Interviewer: Phe58 is the only aromatic side chain among the target residues at this site, and the starting nanobody touches it from all three of its binding loops. The target is the ribonuclease VapC47 from Acidimicrobiaceae. Nothing here has been tested at the bench: the structures and the effects on binding are all computed. Residues are numbered straight along each chain, not by an antibody scheme.
Target, VapC47: MIYLDTSALVKLVIDEEESVALIDWLGINADALKVTSQLAHVELIRACNRLDDTLTPFARSLLSGIGSIPITSNVLNIASDLKPYELRSLDSIHLASAISIGSSLSYFVAYDLRLCAAAGEAGFSVESPSRVD
Starting nanobody: QVKLQESGGGLVQPGESLTLSCAVSVRVDEDWKLGWYRQAPGKQREMVASITVEGATRYLDSVKGRFTVSRDNTKNTVKLQMNSLKPEDTAIYYCNALDVGSGLFRRYWGQGTQVTVSS

Folding the sequences together gives this model.
């Protein structure tokens, strides 16, 4: 499984500098199931409505094609205890959701440096595909 | 195998117009984002225009107001109308299709068509 943080999902909807590299990397890993948190359904749709609401239907279609990890009491308990405590609460929910899947997760995909560092410390293979020419 | 075939490129004078067309070998009626990228010699490939199945469009700032992307889902085609062409629009133009609907996130490229705007 591949966990997609909201920062990665935004790049799949709204073309940014890293979007080509991210999509190509996902194409190499096409057989892997993609998952995210239920939190990302809120974050991505709110981001689209703020930046370009004409893309909101496409964002909903994208989310329908990936697995959604519920925000359970177990996820919240993991998130509450995650170090470093300077990690934002929403980022801790993303990382906790990935931890709740465990060894089935092959990659954690994110672009926030603090979240990437925390995911690496938790033992995940972290990917932040960027342009490489 | 998904195949994209571009047509309509060529040599034009500044201020002239071209229409690029791309045929996609499969149905693109849902969950496909279609678009056009370009690459000038010595430069990186850049997005020019994109269009969702719902008709939402995005454009590179330098082409906004001059270029118009459209799609025909019954013919599985995407078109780029390029008006008021400038020498800096000279590039190879690539059709692009992104399939997100099955969670596969597969991106497909055409072979490219040359657009040259003479000075």
């Amino acid at each position: 499984m591949i966990y997609l943080d909201t920062s990665a999902l935004v790049k799949l909807v709204i073309d940014e500098e890293e979007s080509v590299a991210l999509i190509d990397w996902l194409g190499i890993n096409a057989d892997a199931l993609k998952v995210t948190s239920q939190l990302a359904h809120v974050e991505l749709i709110r981001a689209c409505n703020r930046l370009d609401d004409t893309l909101t239907p496409f964002a909903r279609s994208l989310l329908s094609g990936i697995g959604s990890i519920p925000i359970t009491s177990n996820v919240l308990n993991i998130a509450s205890d995650l170090k470093p405590y300077e990690l934002r609460s929403l980022d801790s929910i993303h990382l906790a959701s990935a931890i709740s899947i465990g060894s089935s997760l092959s990659y954690f995909v994110a672009y926030d440096l603090r979240l990437c560092a925390a995911a690496g410390e938790a033992g995940f293979s972290v990917e932040s595909p960027s342009r490489v020419d | 195998q998904v195949k994209l075939q571009e047509s309509g490129g060529g040599l034009v004078q500044p201020g002239e117009s071209l229409t690029l067309s791309c045929a996609v070998s499969v149905r693109v009626d849902e969950d496909w984002k279609l678009g056009w990228y370009r690459q000038a010699p010595g430069k990186q490939r850049e997005m020019v225009a994109s269009i969702t199945v719902e008709g939402a469009t995005r454009y590179l700032d330098s082409v906004k107001g001059r270029f118009t992307v459209s799609r025909d889902n019954t013919k599985n085609t995407v078109k780029l109308q390029m008006n008021s062409l400038k020498p800096e629009d000279t590039a190879i133009y690539y059709c692009n299709a992104l399939d997100v609907g099955s969670g596969l996130f597969r991106r497909y490229w055409g072979q490219g068509t040359q657009v040259t705007v003479s000075s």
What holds the starting complex together?

Designer: In the model, mostly CDR3. The binder's Phe105 sits among the target's Leu12, Leu26, Lys34, Leu62 and Ile66, with Leu98, Val100 and Arg107 nearby. CDR1 brings Lys33, which pairs with the target's Asp15, and CDR2 lies along the stretch from Asp52 to Phe58. This is the first parent, and each round is compared with the best design so far.

Interviewer: Round one is L104V, in CDR3. Leu104 only grazes the target's Leu26, Ala30 and Lys34. If we make L104V, do we lose affinity?

Designer: No, predicted affinity is kept, and the parent stays as it is. Val104 grazes the same three residues. Both side chains are greasy and the contact is light, so trimming a little bulk probably costs little.

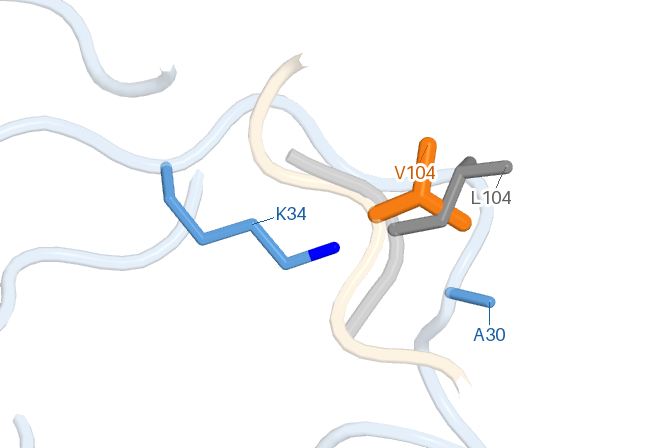
Close-up of L104V, with the old side chain in gray, the new one in orange and the target's Ala30 and Lys34 in blue. Only one of the repeated predictions is pictured each time, with dashes for its possible hydrogen bonds; some don't hold up in repeat predictions, and the text doesn't count them.

Interviewer: Next, S50I, at the edge of CDR2. Ser50 lies close to the target's Asp15 but makes only slight contact. How does S50I look for binding?

Designer: Poor; predicted binding deteriorates, so the parent keeps Ser50. The model finds no dependable placement for the variant, which leaves no new contacts to read. A likely reason is that isoleucine is bulkier and can't hydrogen-bond through its side chain, a bad match for a charged aspartate.

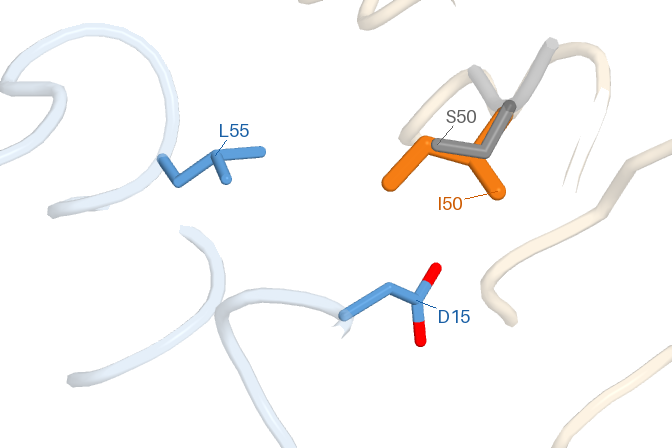
Close-up of S50I beside the target's Asp15 and Leu55.

Interviewer: Now F105Y, in CDR3. Phe105 sits against the target's Leu12, Leu26, Lys34, Leu62 and Ile66. Sort F105Y into one of three bins: stronger binder, weaker binder, or no change.

Designer: Weaker binder, by a wide margin in the predictions. Phe105 stays in the parent. The computed complex loses its definition, so I can't say where Tyr105 goes. Tyrosine is phenylalanine plus a hydroxyl, and that polar group is probably unwelcome among so many greasy side chains.

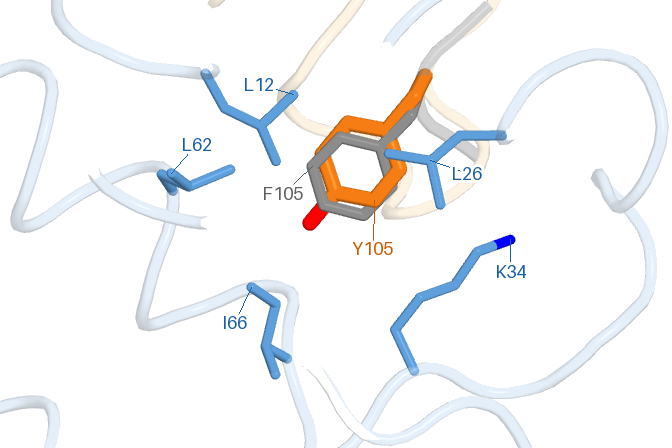
Close-up of F105Y with the target's Leu12, Leu26, Lys34, Leu62 and Ile66.

Interviewer: Same position, same neighbours, but histidine: F105H. If it went into the binder, would the complex with the target be more or less stable?

Designer: Less stable, and again the predicted drop is large. The parent is unchanged. No trustworthy arrangement comes out of the modelling. Histidine is still aromatic, but smaller and more polar than phenylalanine, so an aromatic ring alone doesn't seem to satisfy this pocket.

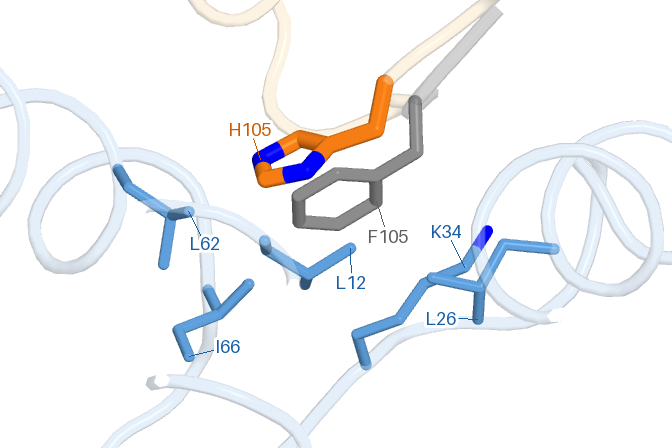
Close-up of F105H, laid onto the earlier design's pose, with the target's Leu12, Leu26, Lys34, Leu62 and Ile66.

Interviewer: Round five joins four swaps: K33W + L98R + G103K + L104F. Lys33, in CDR1, hydrogen-bonds to the backbone of the target's Val13, forms a salt bridge with Asp15 and lies against Phe58. The other three are in CDR3: Leu98 rests on Ile23, Gly103 skims Lys34 and Gly65, and Leu104 grazes Leu26, Ala30 and Lys34. True or false: compared with the parent, this set changes binding to the target very little.

Designer: False; predicted binding deteriorates badly, and the parent stands. The interface can't be placed reliably, and with four swaps at once none can be singled out. One plausible contributor is the loss of Lys33's positive charge opposite Asp15.

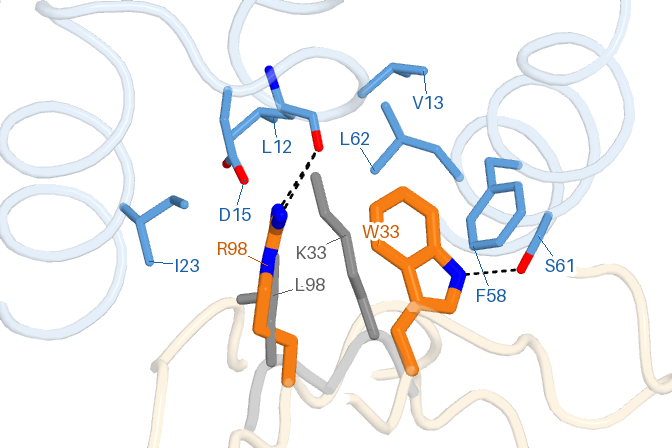
Close-up of K33W and L98R with the target's Leu12, Val13, Asp15, Ile23, Phe58, Ser61 and Leu62.

Interviewer: Back to Phe105 and its pocket of Leu12, Leu26, Lys34, Leu62 and Ile66. If we make F105A, do we lose affinity?

Designer: Yes, predicted affinity falls, though less severely than with tyrosine or histidine. Phe105 remains. The new contacts are unresolved. Alanine is nonpolar but tiny, so it probably leaves much of the pocket empty.

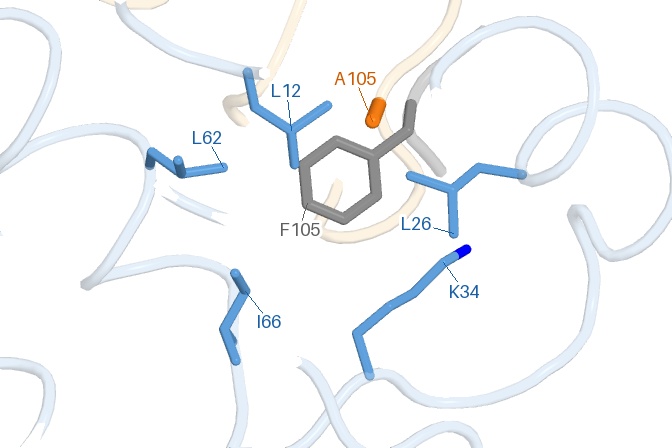
Close-up of F105A with the target's Leu12, Leu26, Lys34, Leu62 and Ile66.

Interviewer: And proline in that place, facing the same five residues? How does F105P look for binding?

Designer: Poor; binding is expected to deteriorate, about as plainly as with alanine, and the parent holds. Once more the model gives no firm position for the new side chain. Proline is nonpolar but smaller than phenylalanine and has no aromatic ring, so it likely fills the space badly.

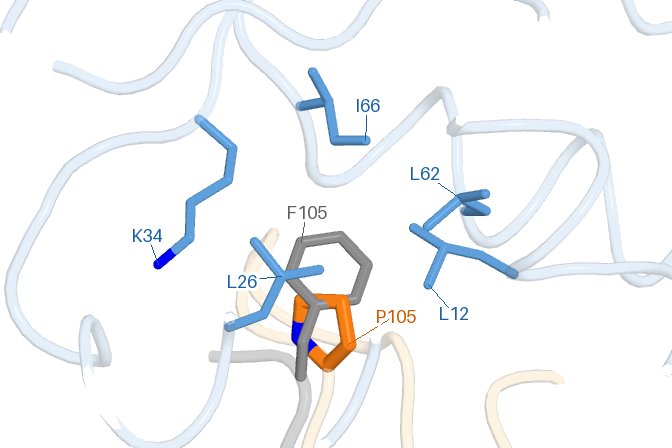
Close-up of F105P with the target's Leu12, Leu26, Lys34, Leu62 and Ile66.

Interviewer: Round eight is E54I + L98Y + F105E + R107W. In CDR2, Glu54 rests on the target's Pro57. In CDR3, Leu98 touches Ile23, Phe105 fills its pocket, and Arg107 lies along Val20 and Ile23 while forming a salt bridge with Asp24. Stronger binder, weaker binder, or no change?

Designer: Weaker binder, with a large predicted loss, so none of the four is carried forward. There is no settled interface to inspect, and the set doesn't show which swap does the damage. Putting a charged glutamate among leucines is a reasonable suspect, but only that.

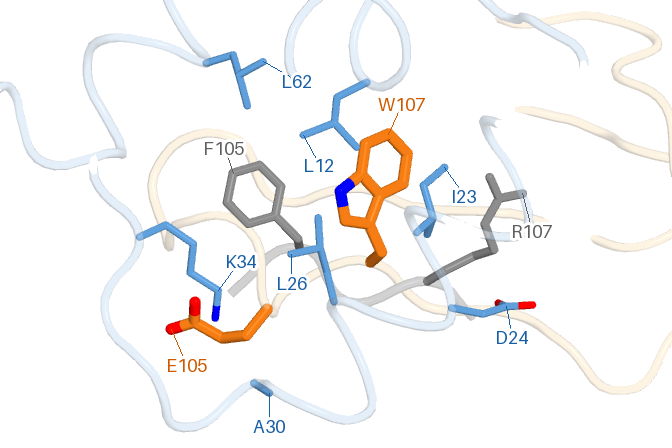
Close-up of F105E and R107W with the target's Leu12, Ile23, Asp24, Leu26, Ala30, Lys34 and Leu62.

Interviewer: A single swap in CDR2, then: R58K. Arg58 forms a salt bridge with the target's Asp52 and lies against Leu55. If R58K went into the binder, would the complex be more or less stable?

Designer: Less stable, by a large predicted margin. Arg58 stays in the parent. Lysine keeps the positive charge, so charge alone evidently doesn't preserve the modelled fit. With no clear placement for Lys58, the contacts don't explain why the loss is so big.

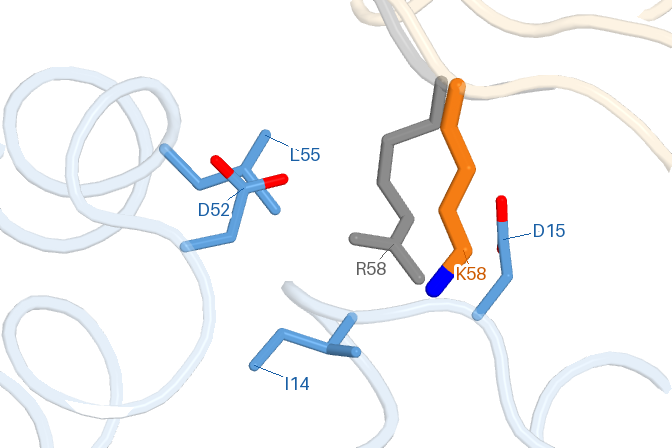
Close-up of R58K with the target's Ile14, Asp15, Asp52 and Leu55.

Interviewer: K33Q takes CDR1 on its own. Lys33 holds the backbone of the target's Val13, pairs with Asp15 and touches Phe58. True or false: compared with the parent, K33Q changes binding to the target very little.

Designer: False; predicted binding deteriorates sharply, and Lys33 is kept. The variant's contacts can't be read with any confidence. Glutamine is polar but uncharged, so it can't form a salt bridge with Asp15, and that is the likeliest cost.

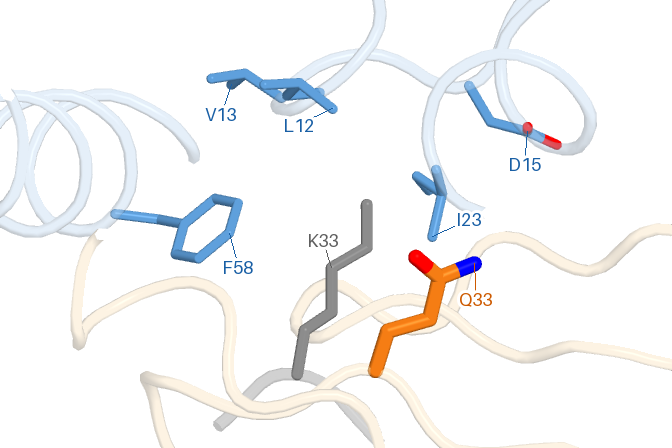
Close-up of K33Q with the target's Leu12, Val13, Asp15, Ile23 and Phe58.

Interviewer: R107Q is also a charged residue turned neutral, this time late in CDR3. Arg107 lies against Val20 and Ile23 and forms a salt bridge with Asp24. If we make R107Q, do we lose affinity?

Designer: No, we gain it, according to the predictions, and Gln107 enters the parent. Its side chain hydrogen-bonds to Asp24 and to the backbone of Val20, and still rests on Ile23. Perhaps a neutral polar group suits this partly greasy spot better than a full charge, though the contacts alone don't prove it.

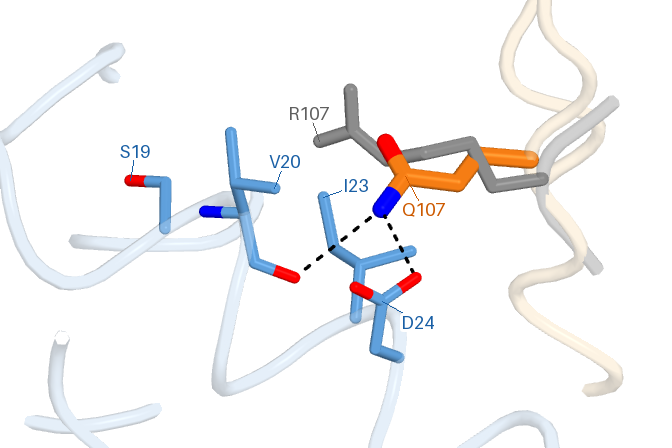
Close-up of R107Q with the target's Ser19, Val20, Ile23 and Asp24.

Interviewer: With Gln107 in place, the next swap is L98F, at the start of CDR3. Leu98 touches only Ile23. How does L98F look for binding?

Designer: Promising: predicted binding improves by a large step, and Phe98 joins the parent. It now reaches Leu12, Ile23 and Phe58 on the target. Nearby, Phe105 gives up its contact with Leu12 and picks up one with Gly65. The larger aromatic side chain probably covers more of this greasy surface than leucine does.

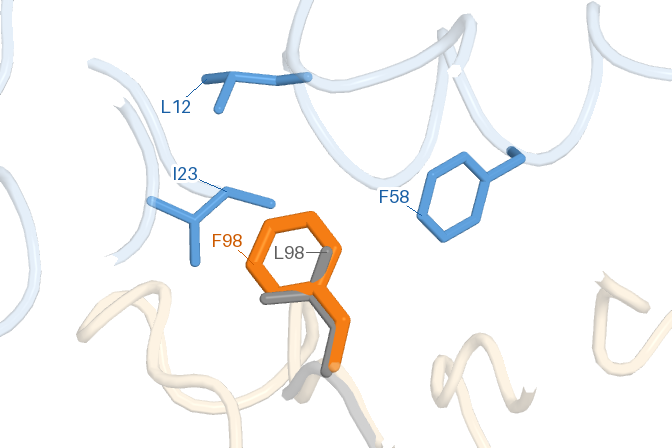
Close-up of L98F with the target's Leu12, Ile23 and Phe58.

Interviewer: Round thirteen is D31S + E54A + R58N + S102G. Asp31, in CDR1, hydrogen-bonds to the target's Ser61. In CDR2, Glu54 rests on Pro57, and Arg58 has its salt bridge with Asp52 and its contact with Leu55. Ser102, in CDR3, has no lasting contact. Which bin?

Designer: Stronger binder, by a plain predicted margin, and all four go into the parent. Ser31 and Gly102 touch the target only lightly, Ala54 still meets Pro57, and Asn58 hydrogen-bonds to the backbone of Asp15. Elsewhere, Lys33 gains a hydrogen bond to the backbone of Leu12, Glu30 reaches Pro57 and Ala56 reaches Leu55, while Gln107 loses its bond to the backbone of Val20. The gain belongs to the set; no single swap can claim it.

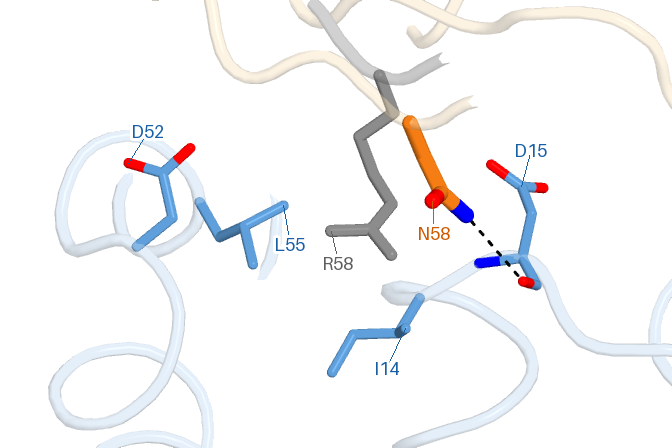
Close-up of R58N with the target's Ile14, Asp15, Asp52 and Leu55.

Interviewer: T52V is back to one swap, in the middle of CDR2. Thr52 lies against Phe58. If T52V went into the binder, would the complex be more or less stable?

Designer: About equally stable, as computed, so the parent keeps Thr52. Val52 touches Leu55 as well as Phe58, and a few neighbouring contacts appear, yet no predicted benefit follows. The two side chains are close in size, and threonine's hydroxyl makes no modelled hydrogen bond to the target, so little is probably at stake.

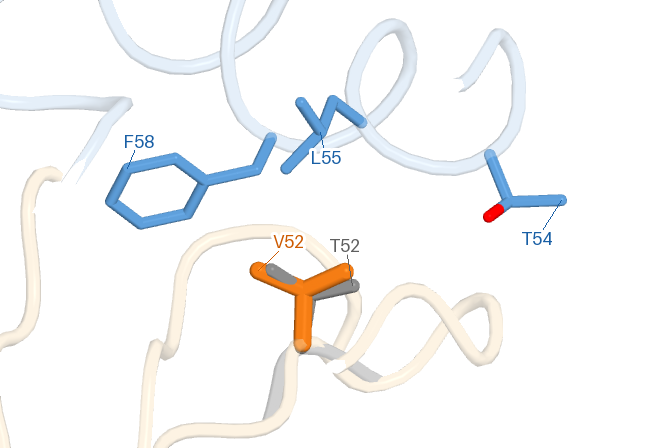
Close-up of T52V with the target's Thr54, Leu55 and Phe58.

Interviewer: Another set: W32I + A56N + G102S + F105E. Trp32, in CDR1, brushes Phe58. Ala56, in CDR2, rests on Thr54 and Leu55. In CDR3, Gly102 skims Gly65 and Phe105 sits in its pocket. True or false: compared with the parent, the set changes binding very little.

Designer: False; binding is predicted to deteriorate heavily, and the parent is untouched. The modelled complex is too uncertain to interpret. Glu105 would again place a charge among greasy side chains, which may well hurt, but the set doesn't isolate it.

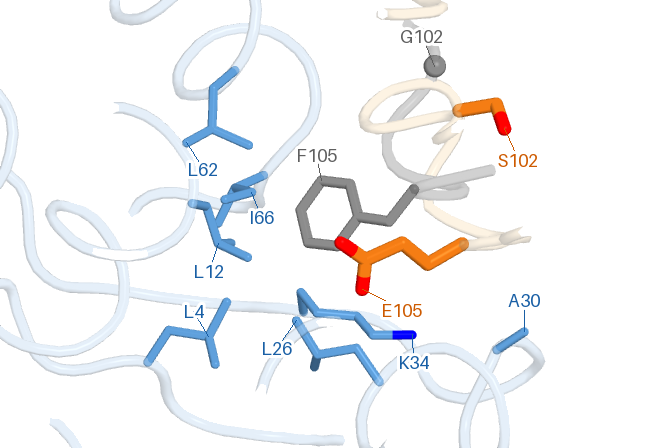
Close-up of F105E and G102S with the target's Leu4, Leu12, Leu26, Ala30, Lys34, Leu62 and Ile66.

Interviewer: L104R returns to the first position we discussed. In the current parent, Leu104 just grazes Ala30 and Lys34. If we make L104R, do we lose affinity?

Designer: No, affinity is predicted to hold, and the parent keeps Leu104. Arg104 makes no lasting contact with the target. Since leucine contributes so little here, there is probably little to lose, even with a charged replacement.

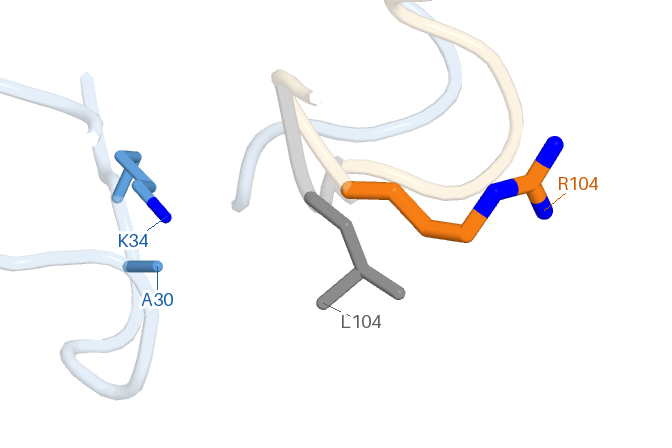
Close-up of L104R with the target's Ala30 and Lys34.

Interviewer: Q107W revisits the end of CDR3. Gln107 rests on Ile23 and hydrogen-bonds to Asp24. How does Q107W look for binding?

Designer: Poor; predicted binding deteriorates, and Gln107 stays. Trp107 still covers Ile23, but the hydrogen bond to Asp24 is gone, and Phe105 loses touch with Ile66. Added aromatic bulk apparently doesn't make up for the lost polar contact.

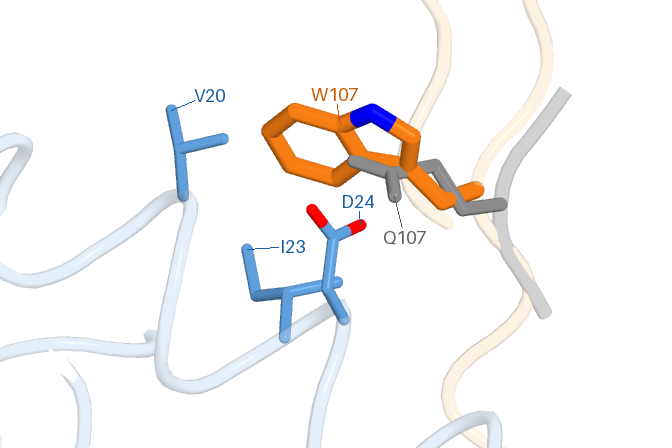
Close-up of Q107W with the target's Val20, Ile23 and Asp24.

Interviewer: Round eighteen is K33R + A54W + G55A + V100F. Lys33 now bonds to the backbone of both Leu12 and Val13, pairs with Asp15 and touches Phe58. In CDR2, Ala54 rests on Pro57 and Gly55 grazes Thr54. In CDR3, Val100 lies against Phe58, Ser61 and Leu62. Stronger, weaker, or no change?

Designer: Weaker binder, with a large predicted loss, so the parent stands. Trp54 adds contacts with Phe58 and Ser61, and Phe100 keeps all of Val100's. But Arg33 loses both Asp15 and the backbone of Val13, Ser50 loses its hydrogen bond to Asp15, and Phe98 moves off Phe58. The weakened hold on Asp15 may matter most, though four swaps together can't settle it.

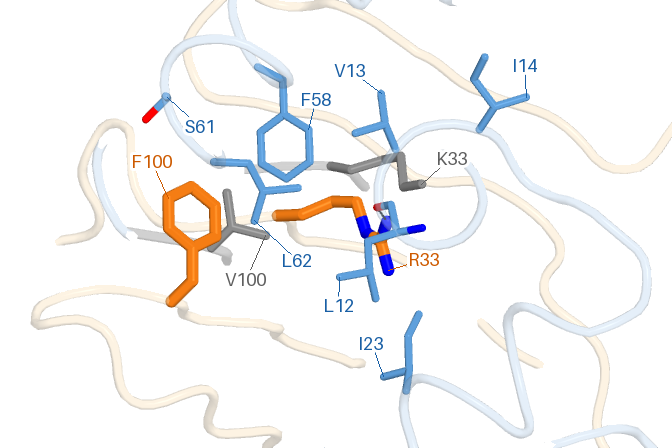
Close-up of K33R and V100F with the target's Leu12, Val13, Ile14, Ile23, Phe58, Ser61 and Leu62.

Interviewer: Which design stands at the end?

Designer: The parent from round thirteen. It carries D31S + E54A + R58N + L98F + S102G + R107Q, and it is predicted to bind far better than the starting nanobody.
Final design: QVKLQESGGGLVQPGESLTLSCAVSVRVDESWKLGWYRQAPGKQREMVASITVAGATNYLDSVKGRFTVSRDNTKNTVKLQMNSLKPEDTAIYYCNAFDVGGGLFRQYWGQGTQVTVSS

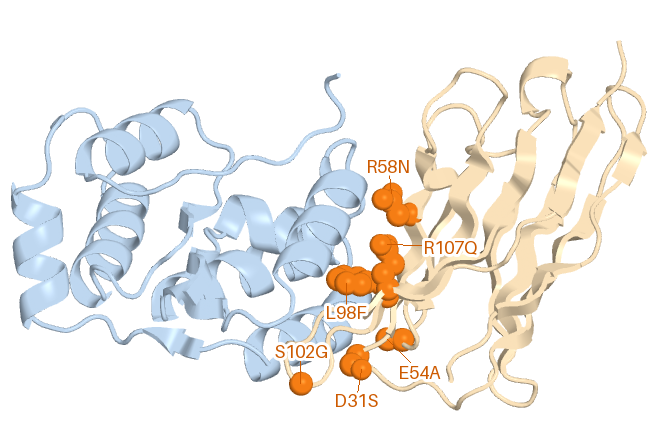
The whole final complex, with the target in pale blue, the binder in pale orange and the side chains that differ from the start as orange spheres.

Interviewer: So what does this target want from a binder?

Designer: The predictions favor a greasy, aromatic core in CDR3. Position 105 should stay phenylalanine: tyrosine, histidine, alanine and proline all lose when tried alone, and both sets containing glutamate fail. Position 98 also favors phenylalanine, which spans Leu12, Ile23 and Phe58. Tyrosine and arginine there appear only in failing sets, so they remain unjudged.

Around that core, the polar contacts need to be specific. Position 33 favors lysine, facing Asp15 and the nearby backbone. Glutamine alone costs a lot, while arginine and tryptophan are seen only in sets that fail. Position 107 favors glutamine, neutral but able to hydrogen-bond to Asp24, over both arginine and tryptophan. Position 50 favors a small polar serine near Asp15, not isoleucine.

Position 58 is less settled. Lysine does badly in place of arginine, and asparagine arrives only as part of a winning set. The same caution covers Ser31, Ala54 and Gly102. Positions 52 and 104 look forgiving in the swaps tried alone, so they offer little to gain.

What to avoid, then, is polarity or missing bulk at 105, losing lysine at 33, and trading the Asp24 hydrogen bond for sheer size at 107.